The surface we are looking at belongs to a bacterial pyridoxamine 5'-phosphate oxidase N-terminal domain-containing protein. It consists of a short helical stretch, the loop that follows it, and a neighbouring piece of strand and loop. An 85-residue minibinder covers this patch with a four-stranded sheet.

Here is the target: MTRHELYEFLRLHDHAVIATVDGDGRPEAALVGVAVLPGLELVLDTSQLSRKYRNLQSNPQVALVIGWRDRLTLQYEGLACEPVGAELQHSKQAYFARFPDARLREAWPDTAYLLVRPRWLRYCDYGVEPPRIVEMTLAD

And here is the starting binder: GVEMIDKRLKRLEDGLYALSITIRSEDDLEELREAAAEYMDEIKEALGDDDELNGAAINFIDDNTAHVSALFRSPKNLEEDDEEQ

Modelled complex:
Amino acid sequence: MTRHELYEFLRLHDHAVIATVDGDGRPEAALVGVAVLPGLELVLDTSQLSRKYRNLQSNPQVALVIGWRDRLTLQYEGLACEPVGAELQHSKQAYFARFPDARLREAWPDTAYLLVRPRWLRYCDYGVEPPRIVEMTLAD
Amino acid sequence: GVEMIDKRLKRLEDGLYALSITIRSEDDLEELREAAAEYMDEIKEALGDDDELNGAAINFIDDNTAHVSALFRSPKNLEEDDEEQ
């Protein structure tokens, strides 16, 4: 499975479950809307009042699950940041192309945009025998 | 009680606006829900005949904070504002 094939799989999904950790290492999960960029980065919006935003201020590590139907799933691990400048504008453009109604939240005093850069992905297709499992490590 | 702590009108592009009212309650989620519904009704009633509502939502961020939001088109040249209380 190529990087392009992973990108096309990610583009088929609007939502993910994101896991973050609090200051005690306790995992916390949430359903989030995601938009994928060509480099396999993920964009999401969140409230600065949310638990996930607070967790990411002290620990930028995230894990996501994308896809859970048809015996297909993708595990995604990476680092979250708040993009700035041109990167922020490109992230917002991608996000609003996917979620036009998210424009409602642009007037919130506490909306933030997060960019997740991938470190490791695992694509699993349990609909074939033997199961097709493809991993990719994106080193930095 | 319930307190409005922020009100913002933002122009996203020509003719398209987002309005957000942020409200907070210290101790009564039902009171927060009722206030959010009242603000939503006020927003919808304030839209003029030439305005078009494109979306609206009430989002409870936690037990004490809600955003009441509308996305609408208007031919009026409305000015952006930010309000904190």

All the structures are computed and nothing is measured, so take every effect on binding as a prediction. Each mutant is an edit to the best binder so far, which I call the template.

## Mutant 1: S20I

My guess, from the model, is that S20I weakens binding greatly. Binder S20, on strand 2, rests against target A107 and W108. With isoleucine there, the complex cannot be placed reliably, perhaps because the branched side chain needs more room than it has.

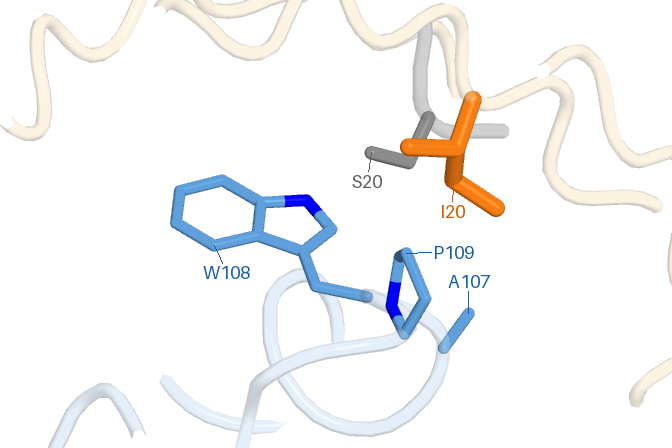
S20I is shown near target A107, W108 and P109, with the old side chain gray, the new one orange and target residues blue. Each close-up shows one of several predicted models, with close polar atoms joined by dashes; the text goes by what most predictions agree on, which may be fewer bonds.

## Mutant 2: S20M

After S20M, the predicted affinity for the target is much lower. The serine's fit against target A107 and W108 again gives way to an uncertain pose. Methionine is unbranched and flexible, so size looks like the shared problem.

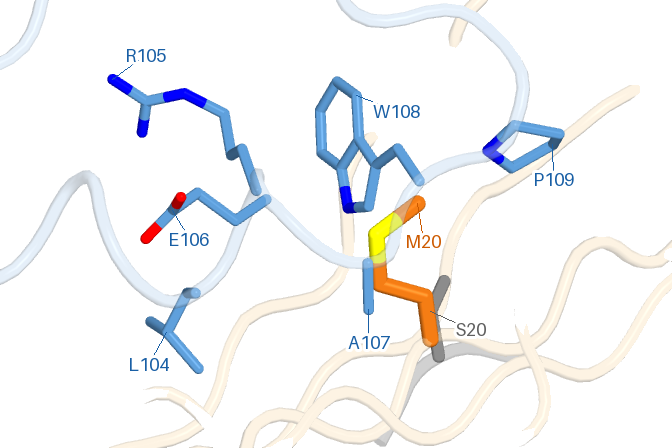
S20M is laid onto the earlier design's pose, beside target L104 through P109.

## Mutant 3: S20A

S20A appears to improve binding in the model. Alanine keeps the serine's contacts with target A107 and W108 while shedding the hydroxyl. I infer that a small nonpolar group suits this spot, since burying a hydroxyl costs energy unless it finds a partner. S20A enters the template.

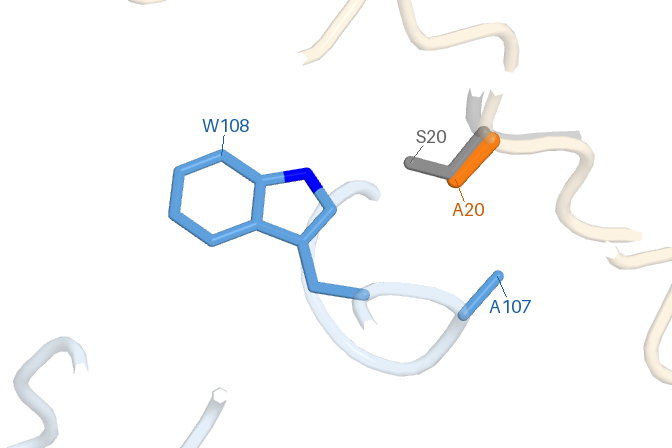
S20A is shown with target A107 and W108.

## Mutant 4: L19I

The L19I substitution is predicted to be about neutral for affinity. On binder strand 2, leucine and isoleucine alike only graze target A107, so the interface hardly changes. We keep leucine.

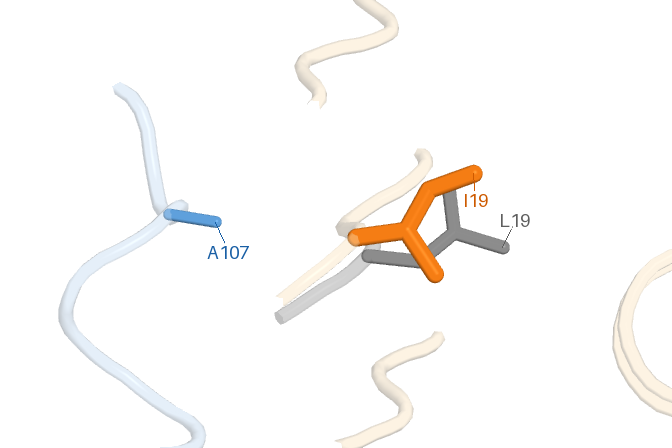
L19I is shown with target A107.

## Mutant 5: A70D

Under A70D, modelled binding is far worse. Binder A70, on strand 4, just brushes target L104, and the aspartate mutant has no dependable pose. A charge may be poorly tolerated near that leucine, or it may disturb the binder's own sheet. Alanine stays.

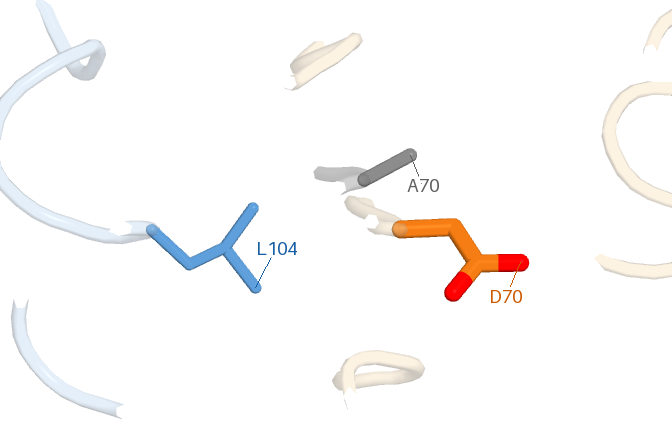
A70D is shown with target L104.

## Mutant 6: R8V

Given R8V, predicted binding drops. On binder strand 1, the arginine lies against target P109, whereas valine meets target A107 instead. Arginine's long side chain can pack as well as carry charge, and the shorter reach of valine may be a poor exchange. We keep arginine.

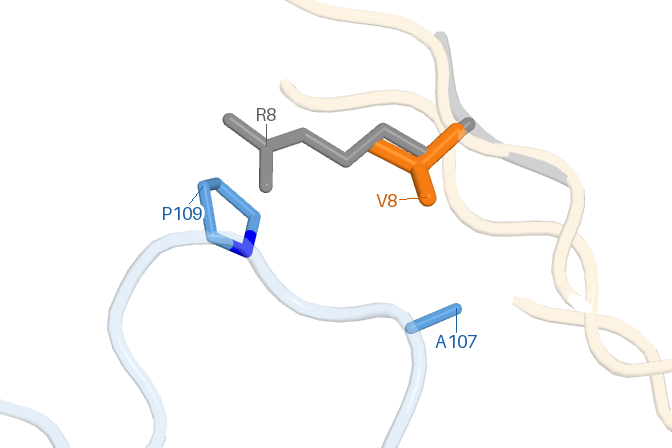
R8V is shown with target A107 and P109.

## Mutant 7: L12D

My prediction is that L12D weakens binding severely. Binder L12, on strand 1, leans on target R103 and E106, and with aspartate no convincing complex emerges. Those target residues are charged, but their stems are hydrocarbon. Aspartate probably gives up packing against them and may also repel the glutamate. Leucine stays.

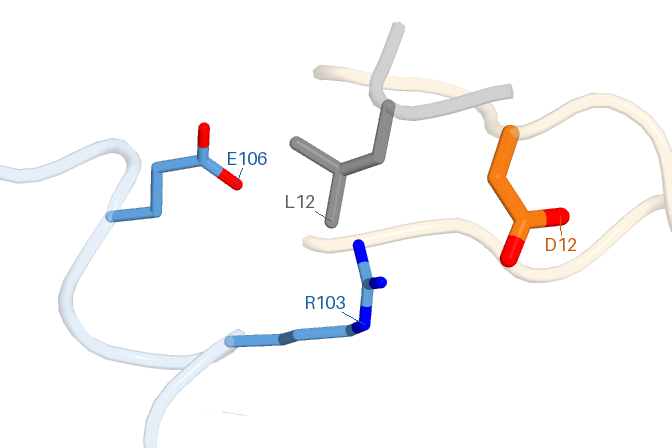
L12D is shown with target R103 and E106.

## Mutant 8: A20L

After A20L, the computed affinity is much lower. Alanine sits against target A107 and W108, while leucine leaves the binder without a trustworthy pose. Isoleucine, methionine and leucine are all hydrophobic and all fare badly, which suggests that space is the limit. We keep alanine.

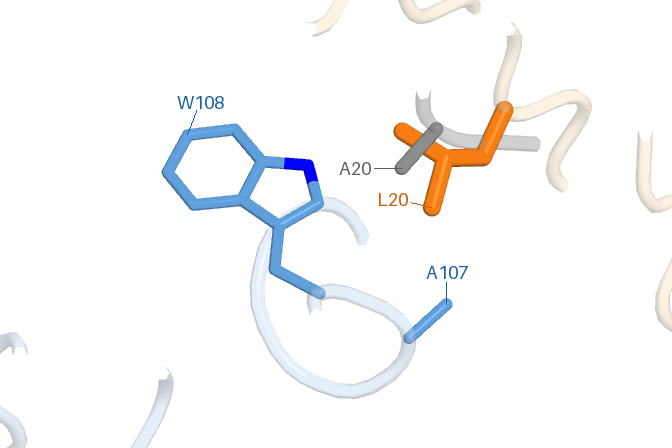
A20L is shown with target A107 and W108.

## Mutant 9: D6R

D6R appears to improve modelled binding. This position on binder strand 1 contacts target P109 both before and after. The difference shows up at nearby binder R8, which now rests on target A107 and hydrogen-bonds to the backbone of target A107 and W108. The benefit may therefore be indirect: perhaps the aspartate draws that arginine away from the target. D6R joins the template.

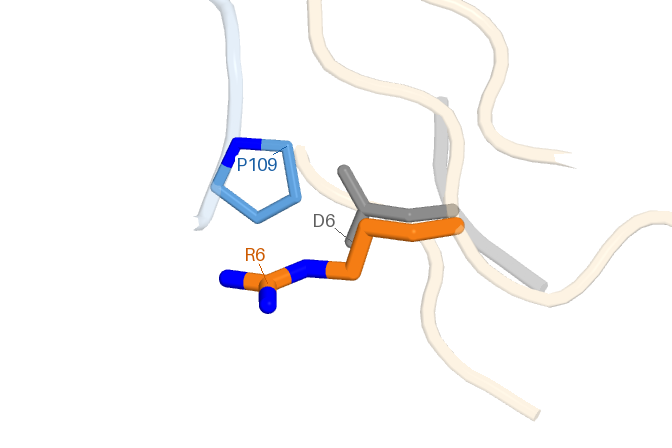
D6R is shown with target P109.

## Mutant 10: L19Y

The L19Y substitution is roughly neutral for predicted affinity. Tyrosine, like leucine, only skims target A107. Elsewhere, binder A18 gains contact with target L104 and binder R8 loses contact with target P109, shifts that may offset each other. The template stands.

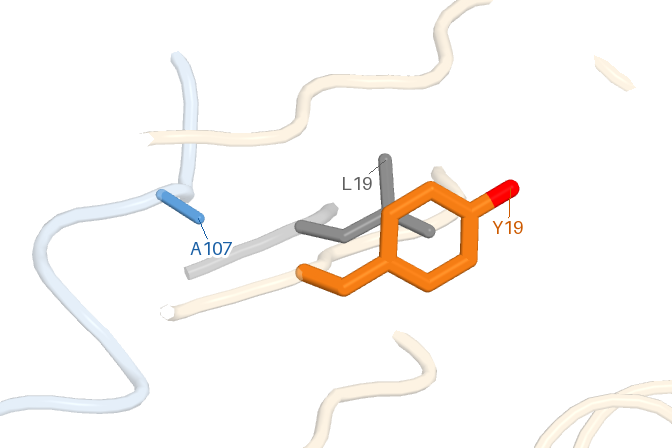
L19Y is shown with target A107.

## Mutant 11: A57V

Under A57V, binding is expected to be far worse. Binder A57, on strand 3, makes only glancing contact with target L104, and with valine the pose becomes unreliable. A light contact need not mean spare room, and the extra methyl groups may crowd the interface. Alanine stays.

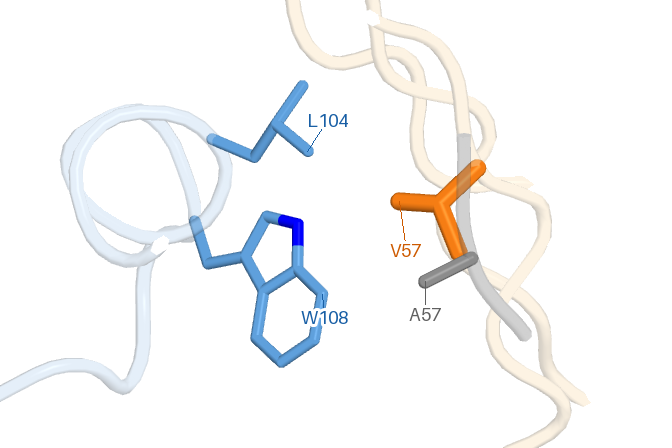
A57V is shown with target L104 and W108.

## Mutant 12: D62N

Predicted binding, given D62N, rises. The aspartate on binder strand 3 has no consistent contact with the target, and asparagine only just reaches target L49. So faint a contact explains little. Because the two side chains are similar in shape, removing the negative charge may be what helps. We carry D62N forward.

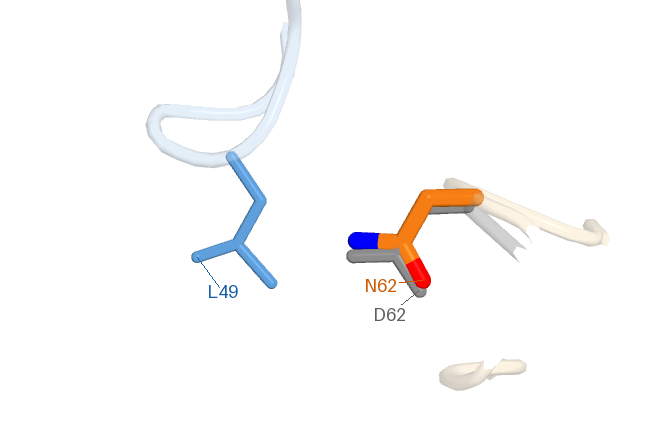
D62N is shown with target L49.

## Mutant 13: S69M

I expect that S69M weakens binding greatly. Binder S69, on strand 4, sits against target L104 and hydrogen-bonds to target W108. The methionine mutant cannot be positioned with confidence. It both removes the hydroxyl and adds bulk, and either could be responsible. We keep serine.

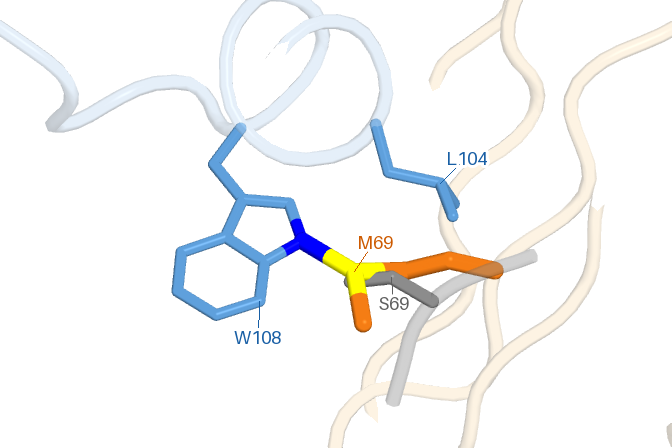
S69M is shown with target L104 and W108.

## Mutant 14: L16Q

After L16Q, the modelled affinity is much lower. On binder strand 2, either residue merely brushes target R103, but the surrounding contacts rearrange. Binder K10 moves from target A107 to target E106, and binder D14 gains a salt bridge with target R103. Meanwhile, binder R8 loses its packing on target P109 and its hydrogen bond to the backbone of target A107.

My reading is that leucine helps hold strand 1 in position, and that a new salt bridge does not repay the disturbance. Leucine stays.

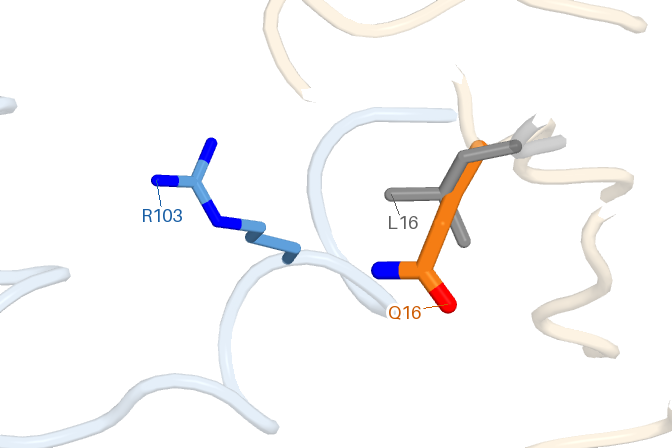
L16Q is shown with target R103.

## Mutant 15: A57V

A57V, now on the template carrying D62N, appears to impair predicted binding. This time valine has a pose, grazing target L104 just as alanine does, and the loss is smaller. The contacts do not explain it, though both templates favor the smaller residue, which we keep.

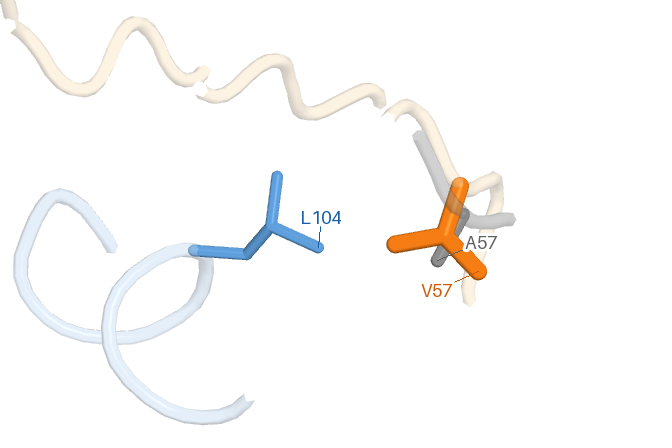
A57V is shown with target L104.

## Mutant 16: G55A

The G55A substitution enhances computed affinity. On binder strand 3, glycine scarcely reaches target L104. Alanine settles against target D101, and binder L71 picks up contact with that residue too. The methyl group plausibly extends the packing along the target helix, and it may also steady the strand. G55A goes into the template.

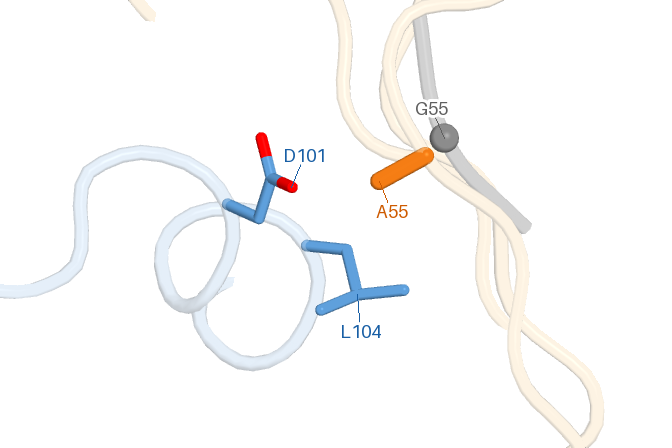
G55A is shown with target D101 and L104.

## Mutant 17: L19I

Under L19I, on this newer template, predicted binding is essentially unaffected. Both side chains again make only marginal contact with target A107, and we keep leucine.

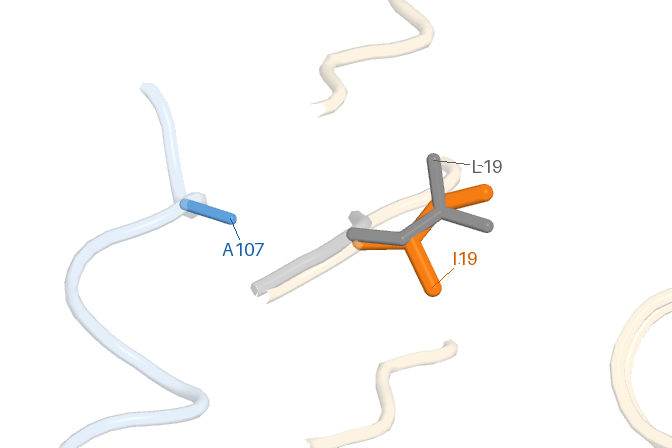
L19I is shown beside target A107.

## Mutant 18: I5V

Given I5V, modelled binding stays about level. Although this position lies on binder strand 1, neither residue makes lasting contact with the target, so trimming a carbon probably goes unnoticed at the interface. Isoleucine stays.

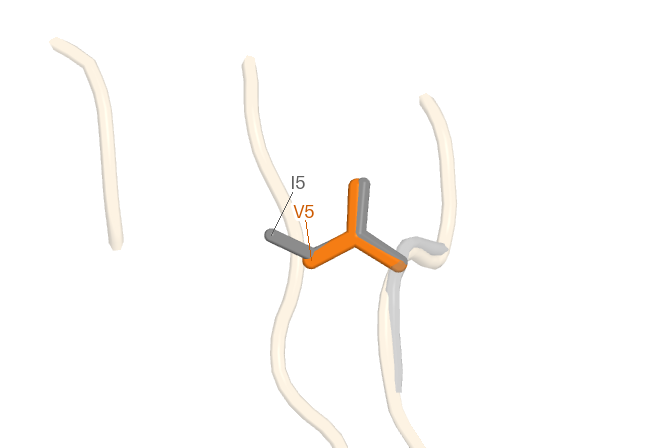
I5V is shown with no target residue close enough to draw.

## Mutant 19: D49E

My guess, from the model, is that D49E leaves binding about the same. The edit keeps a negative charge in a binder loop, where neither side chain steadily engages the target. The template is unchanged.

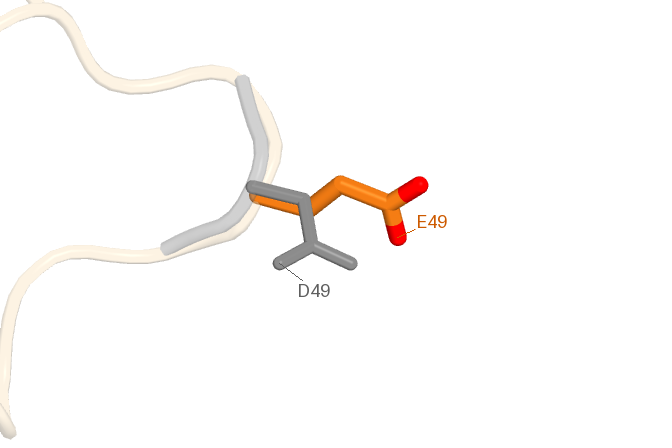
D49E is shown with no target residue near enough to include.

## The overall design

The best design of the series carries D6R, S20A, G55A and D62N. It is predicted to bind far better than the start, and its interface is modelled with confidence.

Here is its sequence: GVEMIRKRLKRLEDGLYALAITIRSEDDLEELREAAAEYMDEIKEALGDDDELNAAAINFINDNTAHVSALFRSPKNLEEDDEEQ

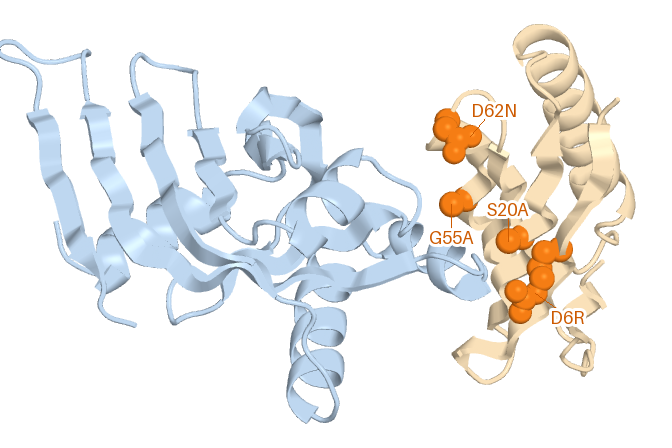
The whole final complex shows the target in pale blue, the binder in pale orange, and side chains that differ from the start as orange spheres.

So what does this target want? At the centre, around target L104, A107 and W108, the predictions favor small binder side chains: alanine at 20, alanine at 57, and serine at 69 with its hydrogen bond to the tryptophan. Alanine is also preferred to glycine at binder position 55, against target D101.

Along strand 1, they favor longer side chains. Binder R6 and R8 cover target P109, binder R8 and K10 hydrogen-bond to the target backbone, and binder L12 lies across target R103 and E106. Just off the main contacts, the binder does better with leucine at 16 and neutral asparagine at 62.

Other contacts complete the modelled interface, though no edit tests them. Binder E13 forms a salt bridge with target R103, and binder A18 and L71 meet target L104. Binder N59, I61 and H67 surround target W108, with the histidine also hydrogen-bonding to target D110, while binder I61 and T65 cover target L49.

The edits tried at binder positions 5, 19 and 49 make little predicted difference. What the predictions warn against in the binder is added bulk at 20, 57 or 69, aspartate at 12 or 70, glutamine at 16, and shortening R8 to valine.